# Nanobody design review: the AbiEii toxin of Paenibacillus

A lone arginine, carried on a helix, stands out in a site where the other charged side chains are aspartates and glutamates. The site lies mostly on strands and loops of the nucleotidyl transferase AbiEii, the toxin of a type IV toxin-antitoxin system from Paenibacillus.

Target sequence: MSIRGRIEQALASIAQLTAGSGAPWIVGGSAGLMLRGAVLTSEPRDLDLYTDEADVDRLHALLQPFSTDIPVLDETGIYRSRLSHYLIDDVPVELVGGFVVRAHDSCYETQVRSLLLPYAQQVTVGRGGSAPVATVSVVPLAHELWFNVLRDRPDRYELIIEAYCEDEARHKPALEQLESRNQLSAALKAEVRRWIAEQRVGQLI

Starting nanobody (VHH): QLQLVESGGGLVQAGGSMRLSCAASRNVSNIYMGWHRQAPGKQRELVAKIFGEYTNYADSVKGRFTISRDNTKNTVYLQMNSLKVEDTAVYYCAAEIHMAGGPYWGQGTQVTVSS

Co-folded model of the target and the binder:
């Protein structure tokens, strides 16, 4: 089974384990970018899931047979979240609850139920696996853009801006909602807009 | 504040062995830990990562390198066997505190494999 096939099988298993619960979760990170069709320099070998703080314990209970720890608050560097870990179909899975990033005079808090899920990309996964085929949600590009800007990852946010500009009308509403619901500095918002404008005129970095 | 200090690098002949150590300034048992390397003129690449009993290796080192940890000493090790000239690089210890957050890096340790 390919690396991508293993990731998709694990996602289909998670979708089955959480089916009917109403517990919200969404795929982010390198696996999310791969599922959107991004070409990464290395294929992701693990899964990064987000949920809201209020939903952490319910999701943990549903995934608990595969857990390798318990949900614990972590506050390190610019990040704050409740973290828990699982091994599902030989894929390491990290559940990130109530994620907050504080950097560059800015504060970004993920809002999975109210923002990320409504603007998510839907992806079908698990074809040819043992679990039923499932549809999973992937974080909007706006999440990846601001997360990677705040953590100073130009290798990531430059790729994300390129993808954003390929269909700006599709991705812009999520970006506007994310910016309106968070405390992002005016200077940094102006920088992001400048980078988008530069990409739009076809200048490659 | 998390600090990572690598040690154990140096010069070794091809076919030889070397063990790198990474001492963390706090308990890291709940964090993915790993080793990355950067050869001259190349991008930094993952070599190995560990969380609990889970380990993962780059294809180029699988079967030759072993990552391990001693949580009582807050230390992660990389045992490198059957070293090749291509393994010459600066090796960095990494802590991935959040999967989506960037890793904290040590200052790196040079490994030079001579033929």
């Amino acid at each position: 089974m390919s690396i991508r096939g293993r990731i998709e099988q694990a996602l289909a298993s998670i979708a089955q384990l959480t089916a009917g619960s109403g517990a919200p979760w969404i795929v982010g990170g390198s696996a999310g970018l791969m599922l959107r069709g991004a070409v990464l320099t290395s294929e992701p070998r693990d899964l990064d899931l987000y949920t809201d703080e209020a939903d952490v314990d319910r999701l943990h209970a549903l995934l608990q047979p595969f857990s390798t720890d318990i949900p614990v608050l972590d506050e390190t560097g610019i990040y704050r979240s409740r973290l828990s870990h699982y091994l599902i179909d030989d894929v390491p899975v990290e559940l990130v609850g109530g994620f907050v990033v504080r950097a560059h005079d800015s504060c970004y808090e993920t809002q999975v139920r109210s923002l990320l899920l409504p603007y998510a990309q839907q992806v079908t996964v698990g074809r040819g696996g043992s679990a039923p085929v499932a549809t999973v949600s992937v974080v909007p590009l706006a999440h990846e853009l601001w997360f990677n800007v705040l953590r100073d990852r130009p290798d990531r946010y430059e790729l994300i801006i390129e993808a954003y500009c390929e269909d700006e009308a599709r991705h812009k509403p999520a970006l506007e909602q994310l910016e309106s619901r968070n405390q992002l500095s005016a200077a940094l918002k102006a920088e992001v807009r400048r980078w988008i404008a530069e990409q739009r005129v076809g200048q490659l970095i | 504040q998390l600090q990572l200090v690598e040690s154990g690098g140096g010069l070794v002949q091809a076919g030889g062995s070397m063990r790198l150590s990474c001492a963390a300034s706090r308990n890291v048992s709940n964090i993915y830990m790993g080793w990355h390397r950067q050869a001259p003129g190349k991008q930094r690449e993952l070599v190995a990562k560990i969380f609990g009993e889970y380990t993962n290796y780059a294809d180029s080192v699988k079967g030759r390198f072993t990552i391990s940890r001693d949580n009582t000493k807050n230390t992660v090790y990389l045992q490198m066997n059957s070293l090749k000239v291509e393994d010459t690089a600066v090796y960095y210890c990494a802590a991935e505190i959040h999967m989506a957050g960037g890793p904290y890096w040590g200052q790196g340790t040079q490994v030079t494999v001579s033929s």

The structures here are modeled, so every effect on binding is a prediction and not a measurement. Numbering runs sequentially along each chain and follows no antibody scheme. Each candidate is built from, and compared with, the working design, meaning the best one so far.

## CDR3 and the aromatic patch

The first candidate makes the mutation A100Y in CDR3. The starting nanobody has no reliable placement on the target, so the alanine has no contacts to describe. The candidate scores above the start and becomes the working design.

Binder Y100 rests among target Y79, S81, L83, V96, F99 and F147. Its side chain hydrogen bonds to target S81, and its backbone to target E94 and R151. A large ring probably anchors the loop by covering an aromatic, mostly nonpolar patch that alanine is too small to fill.

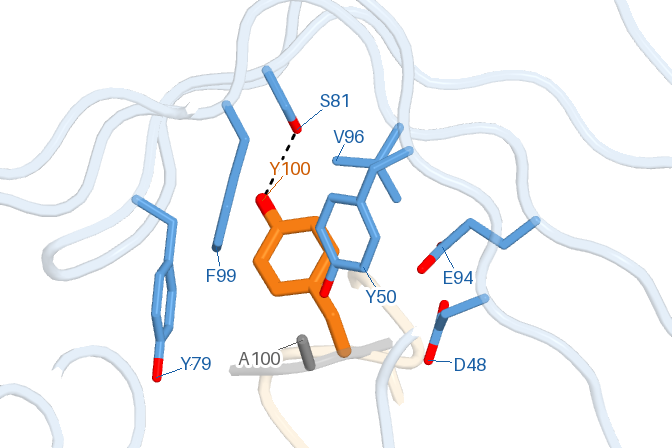
A100Y, with the old side chain in gray, the new one in orange and target residues, including Y79, S81, V96 and F99, in blue. The close-ups each come from a single predicted structure, whose polar contacts are dashed; the discussion ignores those that don't recur across predictions.

Y100F and G101Q come next, together. Binder Y100 occupies the patch just described, while G101 only grazes target Y79 and R151. The pair scores far below the working design and is dropped. The nanobody no longer settles into a dependable position. Losing the hydroxyl, losing glycine's flexibility or adding glutamine's bulk could each contribute, and the result cannot separate them.

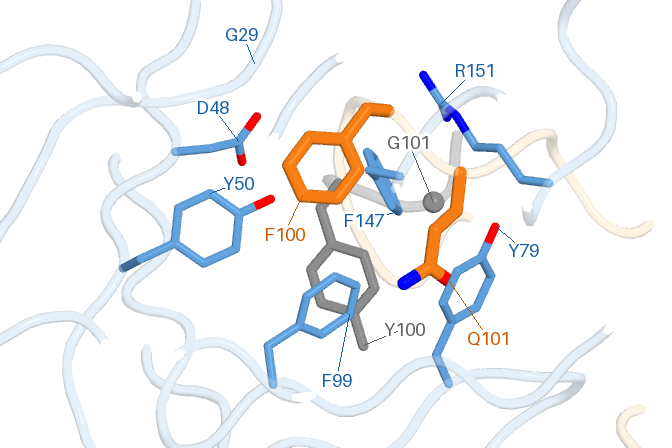
Y100F and G101Q, shown with target residues including Y79, F99, F147 and R151.

## CDR1, CDR2 and the target's T68 loop

One candidate combines S29V in CDR1 with F51V in CDR2. Binder S29 has no persistent partner, and F51 lies against target T68 and H85. This combination scores far above the working design, and both mutations are carried forward.

Binder V29 brushes target D69, V51 stays against H85, and the whole nanobody shifts. Binder R26 gains a salt bridge to target D74 and a hydrogen bond to T76, while binder N30 bonds to target D69. In exchange, binder Y32 and Y54 leave target P92, and binder K49 loses its salt bridge to target D46. The smaller residue at 51 may let CDR1 seat more closely, though neither mutation can be credited alone.

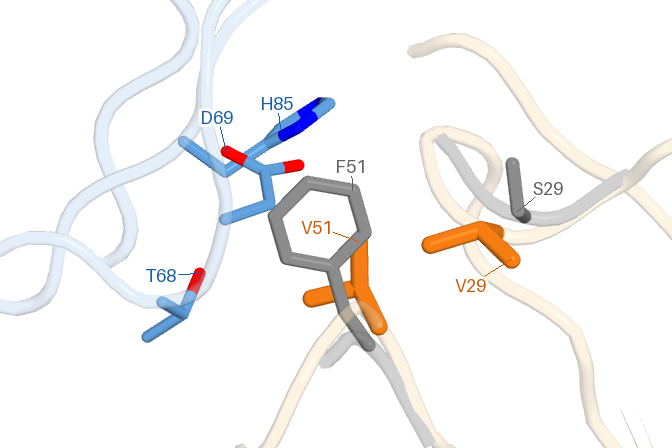
F51V and S29V near target T68, D69 and H85, with the old binder laid onto the new pose.

G52R places an arginine in CDR2 where glycine makes only glancing contact with target T68 and D69. It scores far below the working design, which keeps its glycine. No trustworthy arrangement of the complex emerges, despite the acidic D69 nearby. The loop probably lacks room for the side chain or needs a backbone shape that glycine adopts most easily.

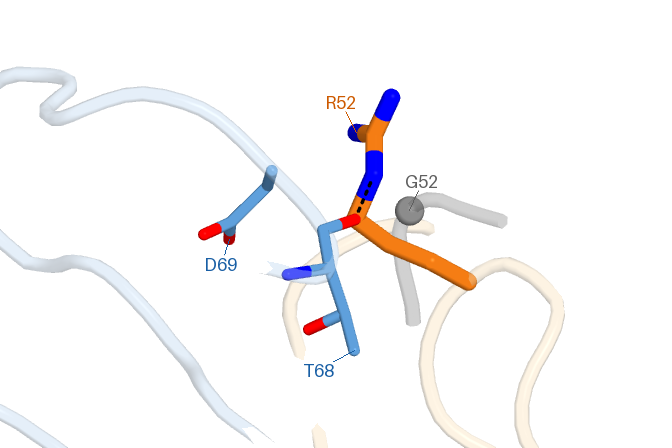
G52R beside target T68 and D69.

One position along, E53T replaces a glutamate whose backbone hydrogen bonds to the backbone of target T68. Scoring above the working design, the threonine is adopted.

Binder T53 preserves that link and adds a side-chain hydrogen bond to the T68 backbone. Elsewhere, binder R26 reaches the backbone of target E75, while the bonds from binder N30 to target D69 and from binder Y100 to target D74 lapse. A short hydroxyl side chain seems to suit this exposed backbone, and removing a negative charge near D69 may also help.

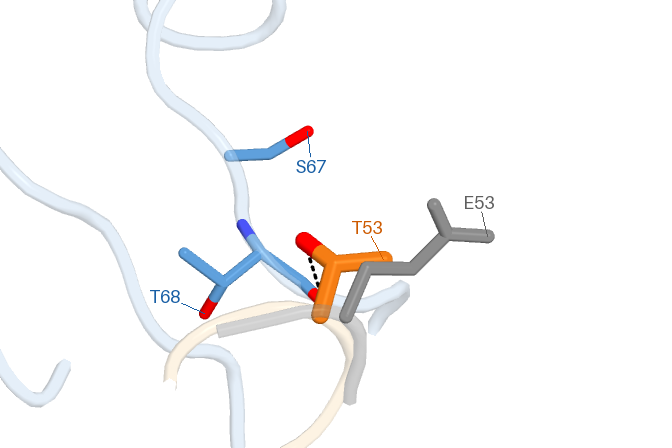
E53T beside target S67 and T68.

## Around the target's D74 and Y79

I97K puts a positive charge into CDR3, in place of an isoleucine that leans on target L83. The candidate scores far below the working design, so I97 stays. Binder K97 still meets L83, and it also lies against target D74 and forms a salt bridge with it. These contacts do not explain the drop. Possibly the ion pair fails to repay the cost of stripping water from lysine, especially as binder R26 already pairs with D74.

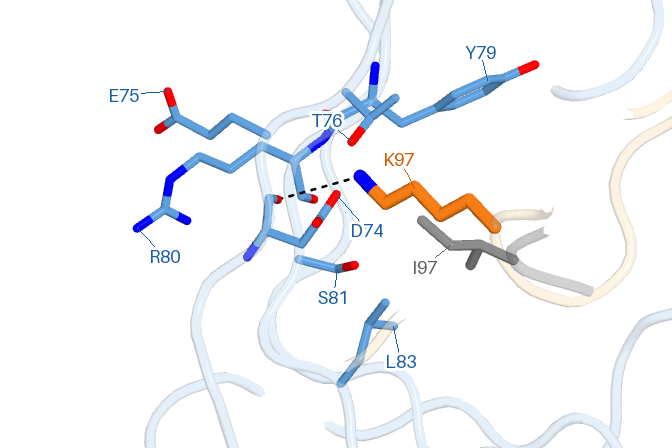
I97K among target residues including D74, T76, Y79 and L83.

Another candidate pairs Y100F with P103Y. At this stage binder Y100 contacts target T76, Y79 and F99, bonds through its backbone to Y79, and hydrogen bonds to the side chain and backbone of S81. Binder P103 makes no lasting contact. The result scores below the working design, and neither mutation is kept.

Binder F100 sits against target Y79, F99 and F147, with a backbone bond to R151, while Y103 finds no regular partner. Binder I97 picks up target T76, and binder M99 picks up target D48 and L49. The lost bonding to S81 is a plausible cost, although replacing the proline could also alter the loop.

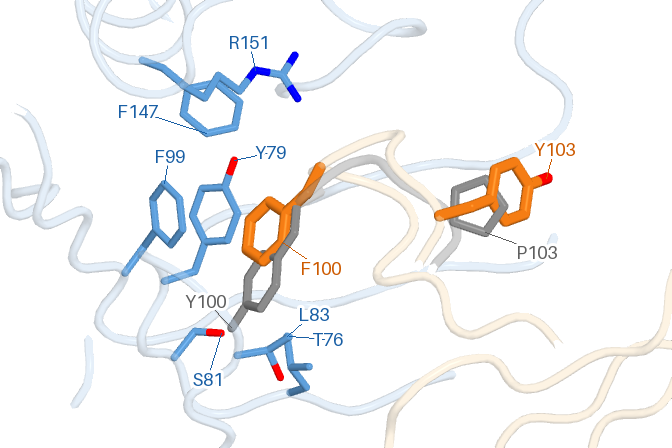
Y100F and P103Y, with target residues including Y79, S81, F99 and F147.

R26H and T53S change CDR1 and CDR2 at once. Binder R26 forms a salt bridge with target D74 and hydrogen bonds to T76 and the E75 backbone, while binder T53 holds the backbone of target T68. Together they score below the working design and are set aside. S53 reproduces the threonine's bonds, but H26 only skims the arginine's former partners. That points to position 26 as the likelier cause, since histidine is shorter and mostly uncharged.

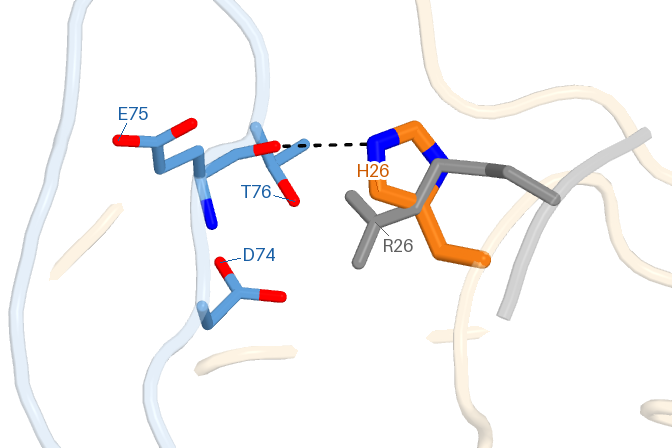
R26H facing target D74, E75 and T76.

## The strands bearing the target's E94 and H85

N56D is tried with M99A. Binder N56, in CDR2, has no consistent contact. Binder M99, in CDR3, lies across target D48, Y50, V96 and F147, with backbone bonds to E94 and R151. The candidate scores about level with the working design, which remains unchanged.

Binder D56 also finds no stable partner. A99 still touches target V96 and makes backbone bonds to D48 and E94, while binder Y100 gains bonds to target D74 and R151. These bonds may offset the lost methionine packing, which suggests that a long side chain at 99 is dispensable.

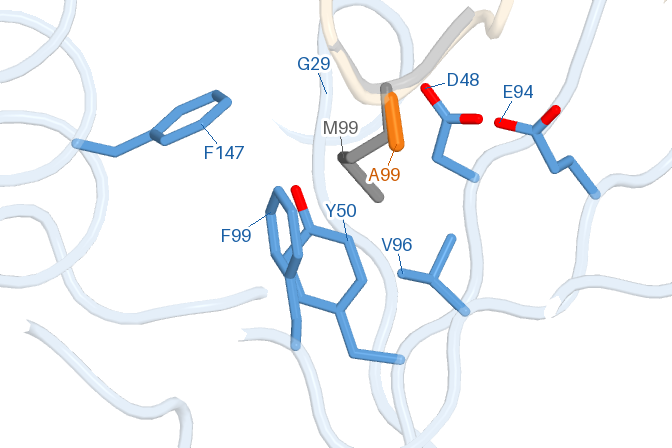
M99A with target residues including D48, Y50, E94 and V96.

The next pairing is I31W in CDR1 and H98P in CDR3. Binder I31 lightly touches target D74 and T76. Binder H98 rests on target D46 and hydrogen bonds to it, with a backbone bond to E94. This candidate scores above the working design and takes its place.

Binder W31 hydrogen bonds to target D74 and covers T76, while P98 gives up the histidine's bonds and lies against target E94. Binder Y100 gains a bond to D74 and packing with S81 and F147, but loses its bond to the S81 backbone. Both it and binder Y104 leave T76. The indole offers a broad surface and a hydrogen-bond donor, and proline may stiffen CDR3, so either or both could account for the gain.

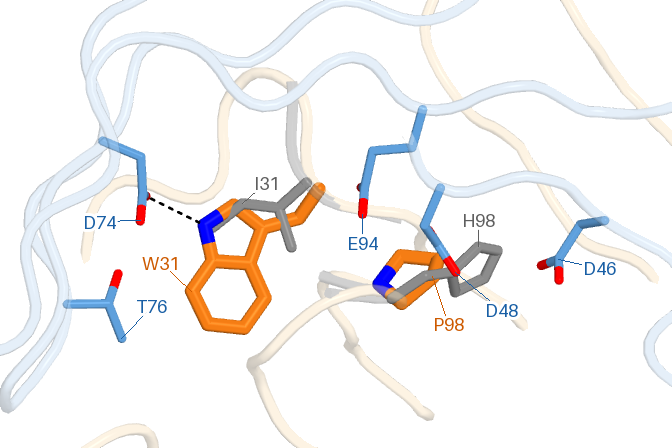
H98P and I31W with target D46, D48, D74, T76 and E94.

G52P returns to the CDR2 glycine, which still just brushes target T68 and D69. Proline scores far below the working design and is not retained.

Binder P52 makes a backbone bond to target T68 and presses on D69 and H85. Binder T53, I97 and M99 gain contacts with target Y86, D74 and F99, respectively. However, the backbone-to-backbone bond from binder T53 to target T68 disappears, as does the packing of binder N30 on D69 and binder V51 on H85. As with arginine, the likely trouble is disruption of a loop shape that depends on glycine.

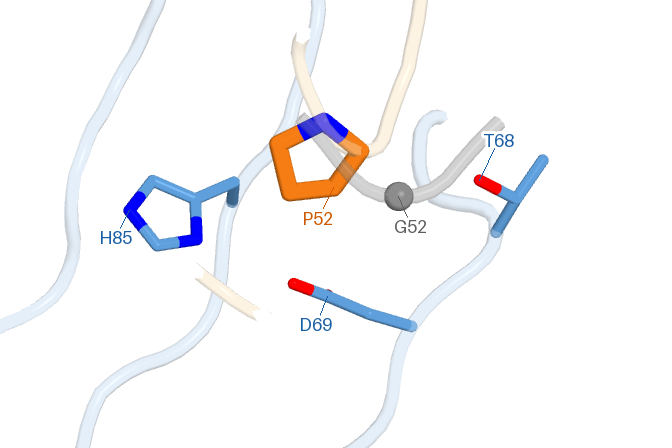
G52P beside target T68, D69 and H85.

Y32M replaces a CDR1 tyrosine that lies against target H85. The mutation scores below the working design, so the tyrosine remains. Binder M32 makes no sustained contact, although binder V51 gains a backbone bond to target T68. A flat, rigid ring probably holds against the histidine better than a flexible chain does.

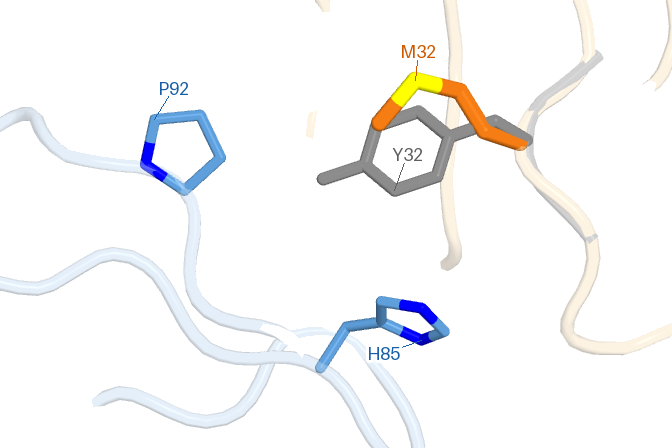
Y32M with target H85 and P92.

## The aromatic patch and the flanking loops

M99Y and Y100F alter neighbors in CDR3. Binder M99 contacts target D48, Y50 and V96, with a backbone bond to E94. Binder Y100 fills the aromatic patch and hydrogen bonds to target D74 and S81. The double mutant scores far below the working design and is discarded. Its position on the target becomes uncertain. A ring at 99 may crowd the strands just as position 100 loses its hydroxyl, but the two effects are not isolated.

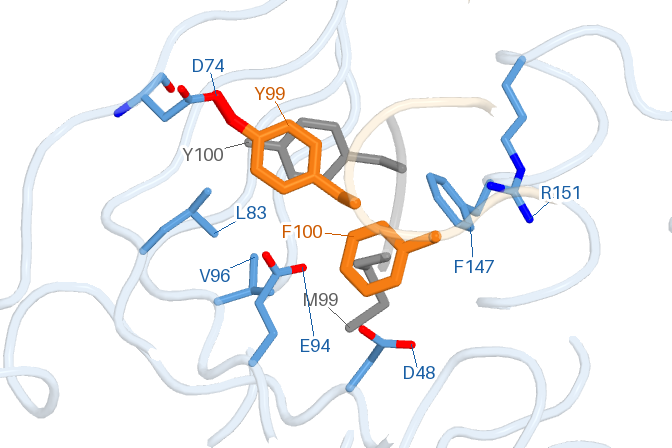
M99Y and Y100F, with target residues including D48, D74, E94 and V96.

Y100W changes that tyrosine alone. Besides bonding to target D74 and S81, it nestles against Y79, S81, L83, V96, F99 and F147. Tryptophan scores below the working design, leaving Y100 in place. Binder W100 retains target Y79, F99 and F147 but loses the other packing and the hydrogen bonds. The larger ring apparently reaches the aromatic residues without matching tyrosine's fit or replacing its hydroxyl.

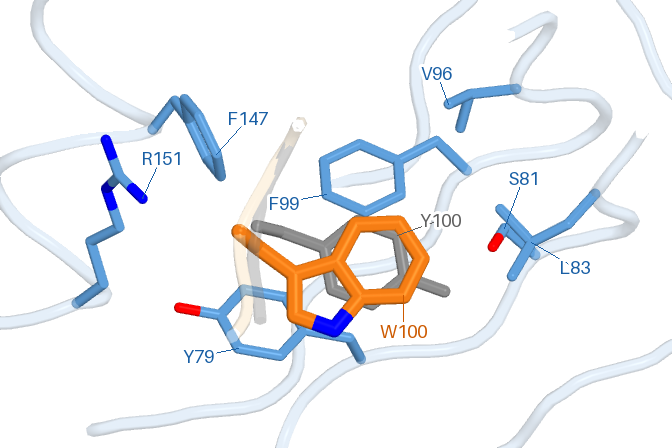
Y100W among target residues including Y79, S81, L83, F99 and F147.

R26Q is combined with G52Y. Binder R26 engages target D74, T76 and the E75 backbone, while G52 sits at the edge of contact with target T68 and D69. The candidate scores far below the working design, and neither change is taken up. The model gives it no reliable placement. Glutamine cannot form arginine's salt bridge, and the other substitutions at 52 suggest that losing glycine could be enough by itself, though each mutation's share is unknown.

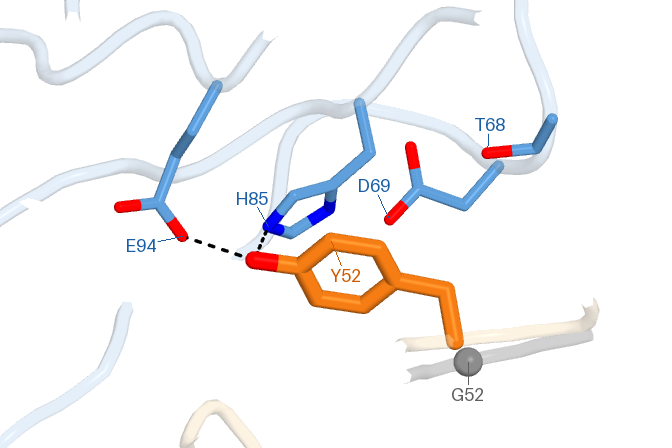
G52Y near target T68, D69, H85 and E94, with the old binder laid onto the new pose.

## The interface as a whole

The best design overall carries S29V, I31W, F51V, E53T, H98P and A100Y. It scores far above the start, and its interface is predicted with confidence.

Final sequence: QLQLVESGGGLVQAGGSMRLSCAASRNVVNWYMGWHRQAPGKQRELVAKIVGTYTNYADSVKGRFTISRDNTKNTVYLQMNSLKVEDTAVYYCAAEIPMYGGPYWGQGTQVTVSS

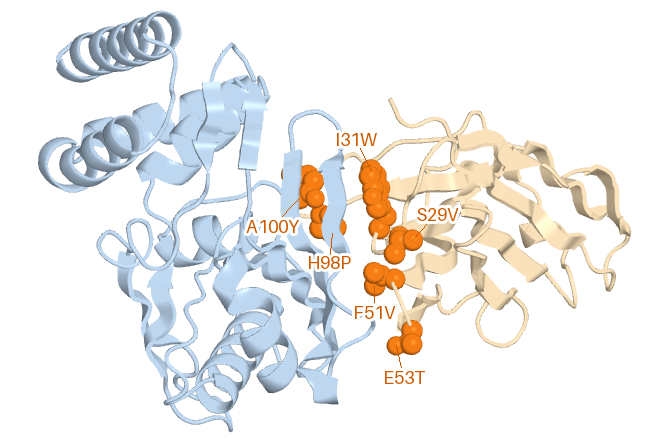
The final complex, with the target in pale blue, the binder in pale orange and the side chains that differ from the start as orange spheres.

In CDR3, the predictions favor tyrosine at 100, with its ring in the patch around target Y79, F99 and F147 and its hydroxyl reaching D74 and S81. They prefer nonpolar isoleucine to lysine at 97, against target L83. Binder position 99 bonds to target E94 through its backbone and appears to accept methionine or alanine.

In CDR1, they favor a long, positive arginine at 26 for the target's D74 to T76 stretch, and tyrosine at 32 against target H85. Binder N30, never varied, bonds to the backbone of target I70 and L83. In CDR2, they favor glycine at 52 and a small hydroxyl side chain at 53 for the backbone of target T68. The valines at 29 and 51 are supported only as a pair, as are W31 and P98.

The predictions argue against replacing binder G52, shortening R26, removing the ring at 32 or putting tryptophan at 100. Every candidate with phenylalanine at 100 also falls behind, though each carries a second mutation. An added salt bridge or extra packing does not by itself improve predicted binding on this target, as I97K and G52P show.